# Side-chain swaps in an antibody against a RelE/ParE family toxin

The surface covered by this antibody Fv ran from the N-terminus of the target, a type II toxin-antitoxin system RelE/ParE family toxin from Prevotellaceae, across the end of a helix to a charged loop. A phenylalanine and a methionine formed a hydrophobic patch among its acidic and basic side chains.

Target sequence: MEIKTDALFKKEIKKCIEYALQEFGLKTARKWQTQYKEIKRLLEFMPKRYPIVAHFRNETMEFRGATIMKNFKIIYFYNEEKDIIWLVDLWDLRQDPRKLNIRARRIERKDYH

Starting design: VH: QVQLQESGPGLVKPSETLSLTCTVSGFLDKLAKWHWVRQAPGKGLEWLGVITASGYTMYNTPFTSRLTISVDTSKNQFSLKLSSVTAADTAVYYCARQYYGAFDHWGQGTLVTVSS VL: EIVLTQSPDFQSVTPKEKVTITCRASQSISRSLHWYQQKPDQSPKLLIKHASTLQSGIPSRFSGSGSGTDFTLTINSLEAEDAATYYCQQIEGMPLTFGQGTKLEIK

This is the structural model for those sequences.
Amino acid sequence: MEIKTDALFKKEIKKCIEYALQEFGLKTARKWQTQYKEIKRLLEFMPKRYPIVAHFRNETMEFRGATIMKNFKIIYFYNEEKDIIWLVDLWDLRQDPRKLNIRARRIERKDYH
Amino acid sequence: QVQLQESGPGLVKPSETLSLTCTVSGFLDKLAKWHWVRQAPGKGLEWLGVITASGYTMYNTPFTSRLTISVDTSKNQFSLKLSSVTAADTAVYYCARQYYGAFDHWGQGTLVTVSS
Amino acid sequence: EIVLTQSPDFQSVTPKEKVTITCRASQSISRSLHWYQQKPDQSPKLLIKHASTLQSGIPSRFSGSGSGTDFTLTINSLEAEDAATYYCQQIEGMPLTFGQGTKLEIK
Repeated sequence: MEIKTDALFKKEIKKCIEYALQEFGLKTARKWQTQYKEIKRLLEFMPKRYPIVAHFRNETMEFRGATIMKNFKIIYFYNEEKDIIWLVDLWDLRQDPRKLNIRARRIERKDYH
Repeated sequence: QVQLQESGPGLVKPSETLSLTCTVSGFLDKLAKWHWVRQAPGKGLEWLGVITASGYTMYNTPFTSRLTISVDTSKNQFSLKLSSVTAADTAVYYCARQYYGAFDHWGQGTLVTVSS
Repeated sequence: EIVLTQSPDFQSVTPKEKVTITCRASQSISRSLHWYQQKPDQSPKLLIKHASTLQSGIPSRFSGSGSGTDFTLTINSLEAEDAATYYCQQIEGMPLTFGQGTKLEIK
């Protein structure tokens, strides 16, 4: 199994950890890193552990969401045929739902194969 | 072609620790997952646990308190320790490679007998 | 835990006959099911992966089908060397589980 990260996800997770360090200190930044590492570990053994996310129109690509730090969700796709997990985005669940729908449409246009 | 071989003592006393090593030809591919499976005489296959080359583990629920799986990438080996054994732990022990979901290579198996 | 139930537990079969073995999952496992053959005193051998994909080096008389909860292994013309115990395995959820096995013997 391989875990690949989209450039969008890399940018968003880095921003969240840097913001946590700056505004809340090392303990909170480390908590982000620890939870992220644990989610990747669980995904490696159970790629379908987390539920399908309802914001997506394209049901042939089943995007799933893993909750991190209570108010965020790591959006990922599992390609069963190739045994690849794509981490595609990081959502702030406190945002306006319409903004999340726009992000979902952008993600659906990308080809994860 | 990848080959796996189990090694360790074939006889273990009750309450002691069962210790086995699986040697993998070539290298411990980081795309693969490395498993231990056992089979009691005349019984079916029982999954024990898994380790990745980076050292991440997951164990079958009944074994979480007694089982340790470890990896030594410098020796291309992964190992099993099962503590506090009883007669119920008598089995053939297999190591196996999981590659693209399936267990495509298995060791030959080693019988471990727990006897007082 | 996902339980796999195989049927039959045992079957005595004449060479050249078609053999069908079923595996039923206690919940949907999509196509995350593999089939293994184990001959007496040997380690298991992968036959079919992802419900229907024949492993390299396995004779074409073996085939697999199914999705969701109901899966089938078929041996289209049984050979004497196919006398073995057959196991299904799911990898959809942890713990990984095997079926109880189906033993095939030659009449």

All structures and binding outcomes described here came from computation, and none from experiment. Residues are numbered sequentially along each chain, not by an antibody scheme.

At the start, heavy-chain K33, V50, T52, Y56 and M58 and light-chain M94 surrounded target F45. Heavy-chain L31 made a backbone hydrogen bond with target M1, and light-chain E92 formed a salt bridge with target K48. Each mutant was built on, and compared with, the working design, meaning the best one up to that point.

## Light-chain S to Y at position 32

Swapping S to Y at light-chain position 32 ranked worse than the starting design and was not kept. This CDR-L1 serine had hydrogen-bonded to target E80. A tyrosine ring may have been too large for the spot, but the mutant could not be placed reliably on the target.

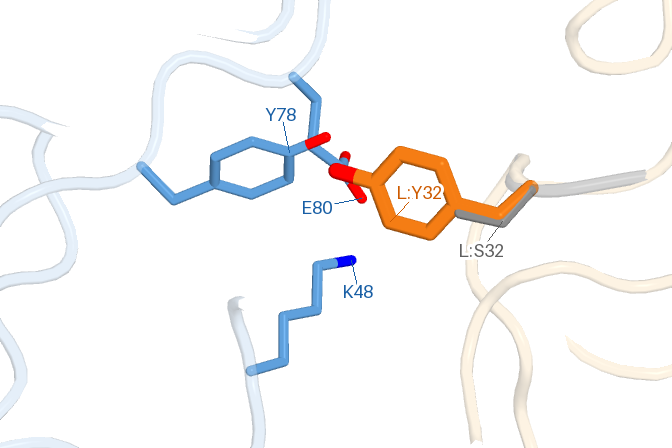
Light-chain S to Y at position 32 is overlaid on the earlier pose near target K48, Y78 and E80, with the old side chain gray, the new one orange and target residues blue. In every panel, a dashed line is a polar contact in that particular model; the discussion ignores those that don't recur across predictions.

## Light-chain M to V at position 94

The mutant with M to V at light-chain position 94 came out behind in the prediction, so methionine stayed. From CDR-L3 it had rested against target F45 and M46. Valine is also hydrophobic, but shorter and branched, and perhaps could not reach the patch. Its own contacts were too uncertain to read.

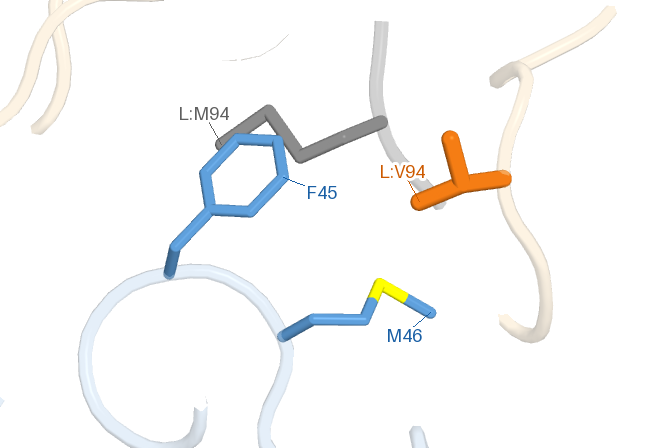
Light-chain M to V at position 94 is shown with target F45 and M46.

## Heavy-chain T to Y at position 52 and M to E at position 58

Together, T to Y at heavy-chain position 52 and M to E at position 58 ranked worse, and both were dropped. The original CDR-H2 residues had lain against target F45, with the methionine also reaching target M46. No dependable pose emerged. A charge beside the hydrophobic patch could have been costly, as could the added ring, and the two effects could not be separated.

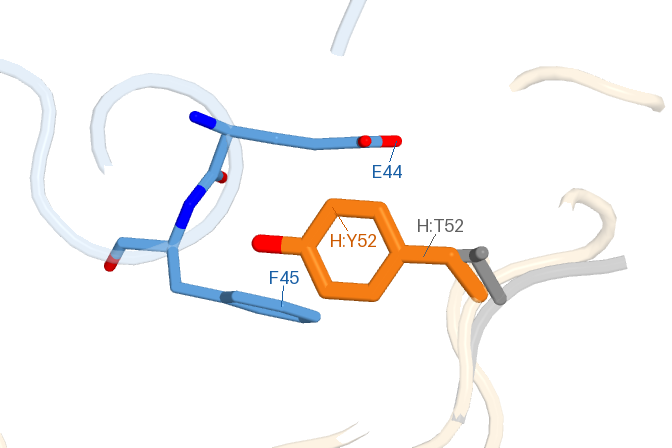
Heavy-chain T to Y at position 52 is overlaid on the earlier pose beside target E44 and F45.

## Light-chain S to Y at position 30

With S to Y at light-chain position 30, the mutant fell behind the starting design in the prediction and was set aside. The CDR-L1 serine had only grazed target K48 and E80. A larger residue might have closed that gap, but the model gave no trustworthy arrangement, leaving the loss unexplained.

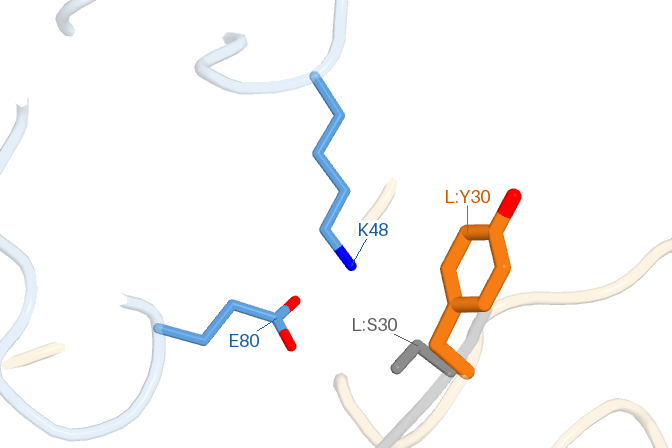
Light-chain S to Y at position 30 is overlaid on the earlier pose near target K48 and E80.

## Heavy-chain Y to N at position 56

The swap of Y to N at heavy-chain position 56 ranked far better, and this mutant became the working design. The CDR-H2 tyrosine had lain along the target helix against K37, R41 and F45. Asparagine gave up target K37, kept R41 and F45, and added a hydrogen bond to E44. A compact amide able to donate to a carboxylate probably suited this polar rim better than a bulky ring did.

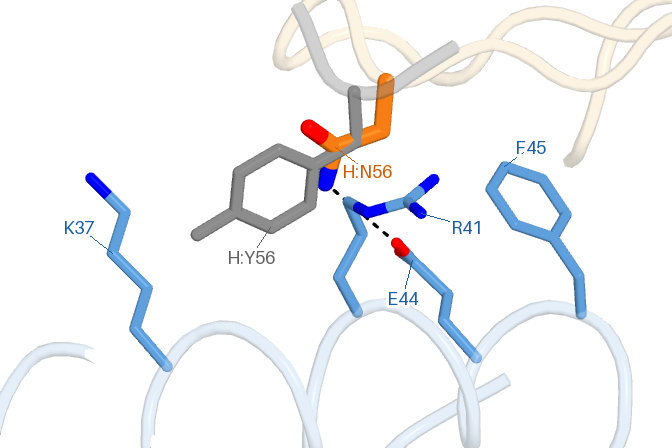
Heavy-chain Y to N at position 56 is shown with target K37, R41, E44 and F45.

## Light-chain S to Y at position 32, with heavy-chain N56

On the new working design, S to Y at light-chain position 32 came out far behind in the prediction and was discarded. Here the serine had made only glancing contact with target K48 and E80, and the tyrosine mutant again lacked a reliable pose. Since it lost even where serine showed no hydrogen bond, bulk seemed a likelier cause than the missing bond alone.

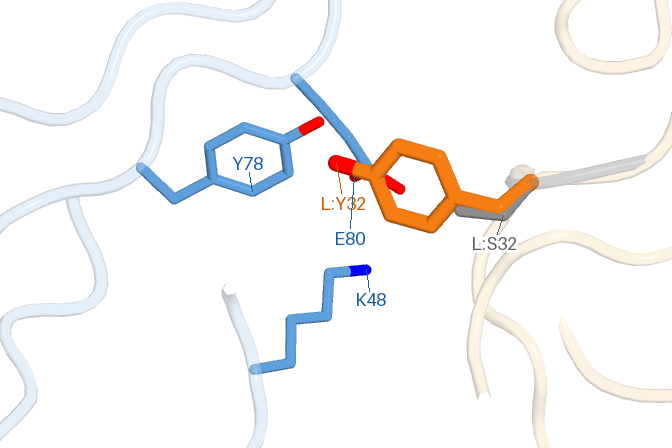
Light-chain S to Y at position 32 is superimposed on the earlier pose with target K48, Y78 and E80.

## Heavy-chain T to R at position 52

Changing T to R at heavy-chain position 52 came out ahead in the prediction and was carried forward. Threonine had touched target E44 and F45. Arginine kept the F45 contact, formed a salt bridge with E44, and extended to target M1, lying against it and hydrogen-bonding to its backbone. Heavy-chain K33 also gained contact with M1. Arginine's long aliphatic stem and charged tip appeared to match a site where an aromatic ring adjoined an acid.

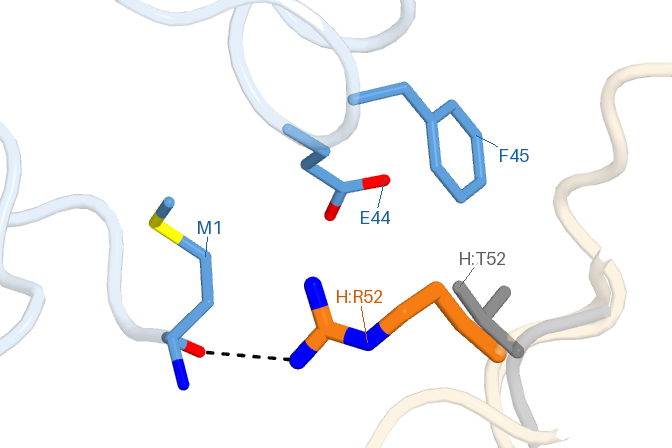
Heavy-chain T to R at position 52 is shown with target M1, E44 and F45.

## Heavy-chain K to D at position 33

The mutant carrying K to D at heavy-chain position 33 ranked far worse, and lysine was retained. From CDR-H1 it had contacted target M1 and F45 and hydrogen-bonded to the backbone of E44. Aspartate is short, cannot donate that bond, and would bring negative charge near target E44. These reasons remained inferences, because the mutant's placement was uncertain.

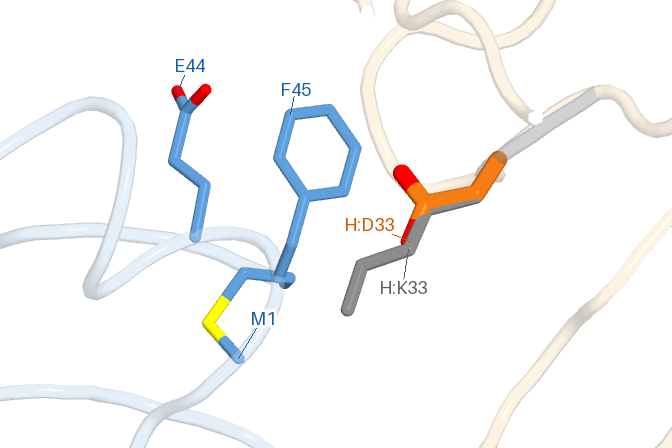
Heavy-chain K to D at position 33 is overlaid on the earlier pose with target M1, E44 and F45.

## Light-chain E to W at position 92

Swapping E to W at light-chain position 92 put the mutant behind in the prediction, so glutamate stayed. This CDR-L3 residue had formed a salt bridge with target K48, which tryptophan merely brushed. The large ring apparently found nothing to make up for the lost charge pair.

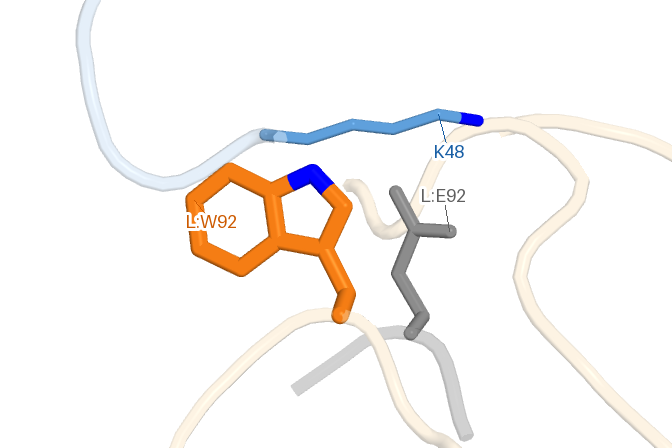
Light-chain E to W at position 92 is shown with target K48.

## Heavy-chain L to T at position 31 and Y to K at position 100

The combination of L to T at heavy-chain position 31 and Y to K at position 100 ranked better, and both swaps entered the working design. In CDR-H1, threonine preserved leucine's backbone-to-backbone hydrogen bond with target M1 and its contact with E2. In CDR-H3, tyrosine had leaned on target K82, whereas lysine lay against D83. A positive charge may have suited that largely acidic stretch, although no salt bridge appeared. Neither swap was tested alone, so the credit belonged to the pair.

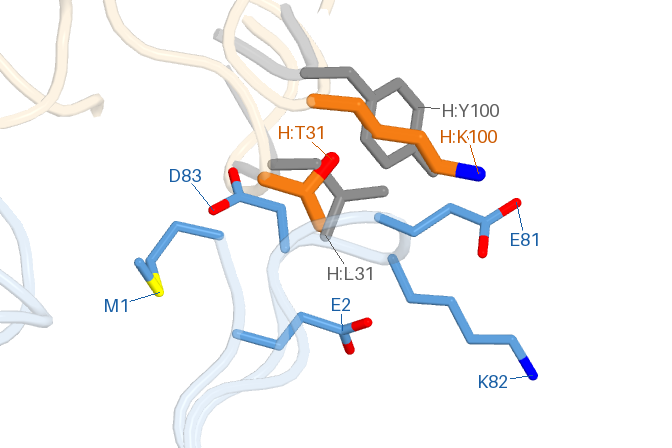
Heavy-chain L to T at position 31 and Y to K at position 100 are shown with target M1, E2, E81, K82 and D83.

## Heavy-chain Y to G at position 99

With Y to G at heavy-chain position 99, the mutant ranked worse and was not kept. Neither residue touched the target consistently, so the contacts did not explain the result. Glycine may have loosened CDR-H3 or removed support within the antibody.

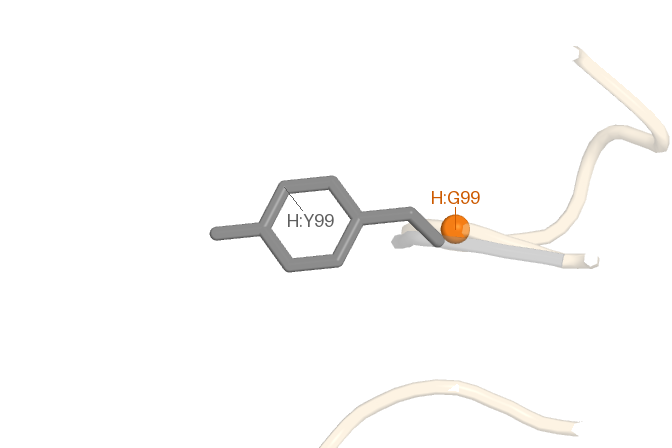
Heavy-chain Y to G at position 99 is shown, with no target residue near enough to draw.

## Light-chain H to Y at position 50

The swap of H to Y at light-chain position 50 came out about level in the prediction, and the working design kept histidine. In CDR-L2, histidine had skimmed target E80, while tyrosine settled against it. The closer contact brought no evident benefit, perhaps because a ring gains little from lying beside a carboxylate.

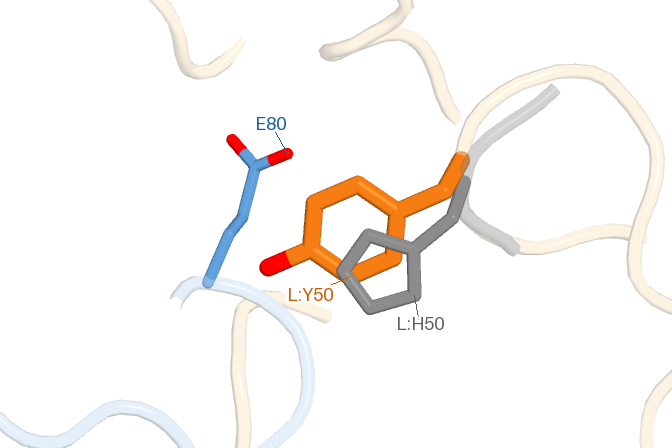
Light-chain H to Y at position 50 is shown with target E80.

## Light-chain S to Y at position 30, with heavy-chain T31, R52, N56 and K100

In this background, S to Y at light-chain position 30 ranked worse, and serine again stayed. Both residues made only marginal contact with target K48. The ring thus added bulk without a new interaction, though the contacts did not reveal why it cost anything.

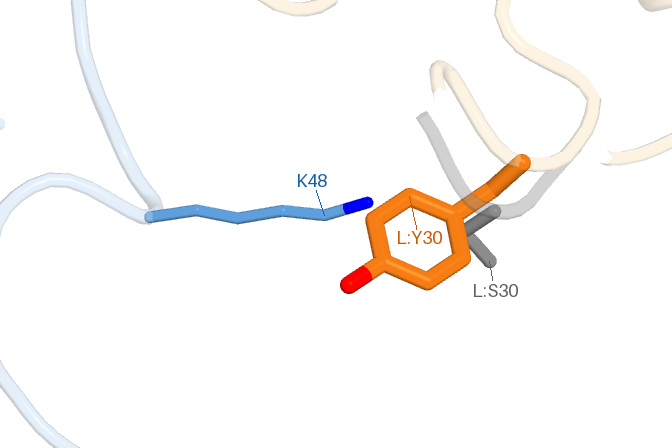
Light-chain S to Y at position 30 is shown beside target K48.

## Heavy-chain R to F at position 52 and T to F at position 57

Pairing R to F at heavy-chain position 52 with T to F at position 57 left the mutant far behind in the prediction, and neither swap was kept. Heavy-chain F52 touched target E44 and F45 but lacked arginine's salt bridge and its hold on M1. Heavy-chain F57 only grazed target F45, and the backbone hydrogen bond from this position to target R41 was gone.

Elsewhere, heavy-chain K33, V50 and M58 lost contact with target M1, F45 and M46, respectively. Heavy-chain K100 picked up target K82, and light-chain H50 met target E80 and E81. This suggested a shift away from the hydrophobic patch toward the charged loop, for which neither swap could be blamed alone.

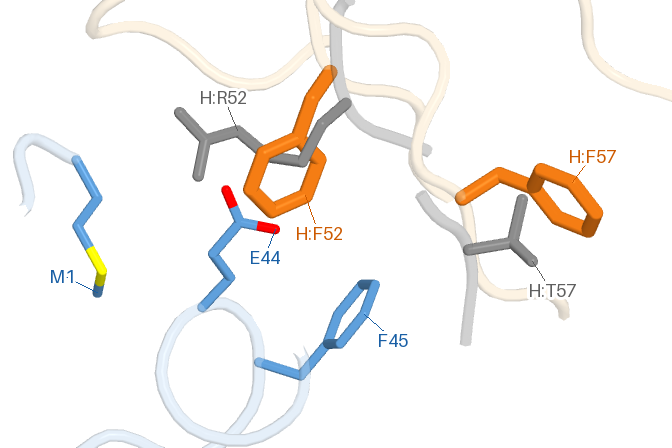
Heavy-chain R to F at position 52 and T to F at position 57 are shown with target M1, E44 and F45.

## Heavy-chain R to A at position 52

Changing R to A at heavy-chain position 52 ranked worse, leaving the working design as it was. Alanine still touched target E44 and F45, but the salt bridge and the interactions with target M1 disappeared. Heavy-chain K33 also left M1 and rested on F45. Simple contact with the helix apparently could not replace arginine's reach and charge.

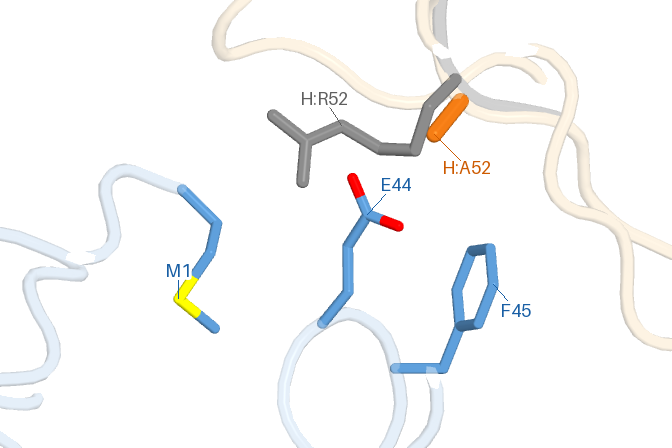
Heavy-chain R to A at position 52 is shown with target M1, E44 and F45.

## Heavy-chain R to G at position 52

The mutant with R to G at heavy-chain position 52 came out behind in the prediction, and arginine remained. Glycine lost target M1 and the salt bridge, and scarcely reached E44 and F45. Heavy-chain S54 gained a hydrogen bond to target E44, and heavy-chain K33 lay against F45, but these seemingly did not compensate.

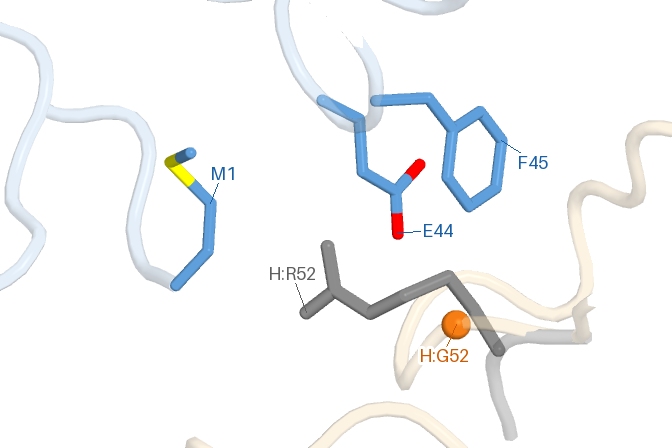
Heavy-chain R to G at position 52 is shown with target M1, E44 and F45.

## The resulting design

The best design carried four heavy-chain swaps: L to T at position 31, T to R at position 52, Y to N at position 56 and Y to K at position 100. Its light chain was unchanged. It ranked far better than the start, and its interface was predicted with confidence.

Final design: VH: QVQLQESGPGLVKPSETLSLTCTVSGFLDKTAKWHWVRQAPGKGLEWLGVIRASGNTMYNTPFTSRLTISVDTSKNQFSLKLSSVTAADTAVYYCARQYKGAFDHWGQGTLVTVSS VL: EIVLTQSPDFQSVTPKEKVTITCRASQSISRSLHWYQQKPDQSPKLLIKHASTLQSGIPSRFSGSGSGTDFTLTINSLEAEDAATYYCQQIEGMPLTFGQGTKLEIK

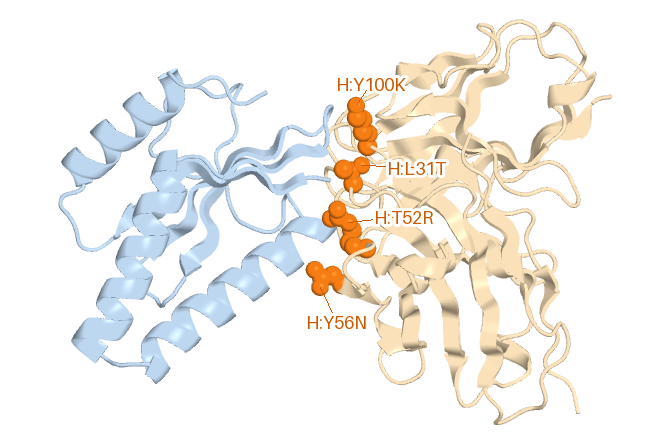
The whole final complex is shown with the target pale blue, the binder pale orange and the side chains that differ from the start as orange spheres.

## What this target wants from a binder

The predictions favored hydrophobic cover over target F45 and M46, supplied by heavy-chain V50 and M58 and light-chain M94, with matched polar groups around it. The clearest gains involved target E44: a small amide at heavy-chain position 56 hydrogen-bonded to it, and a long, positive arginine at position 52 paired with it while reaching target M1. Heavy-chain K33 added a hydrogen bond to its backbone.

Farther out, the favored design had an acid at light-chain position 92 facing target K48 and a small polar residue at light-chain position 32 near target K48 and E80. Heavy-chain positions 31 and 57 made backbone hydrogen bonds to target M1 and R41. Heavy-chain K100, beside target D83, was supported only in combination with heavy-chain T31.

The predictions disfavored large aromatics at light-chain positions 30, 32 and 92, valine at light-chain position 94, aspartate at heavy-chain position 33, and trimming heavy-chain R52 or Y99. Both double swaps that put rings into CDR-H2 also lost. On this surface, suitable reach, charge and hydrogen bonding did more for predicted binding than added bulk.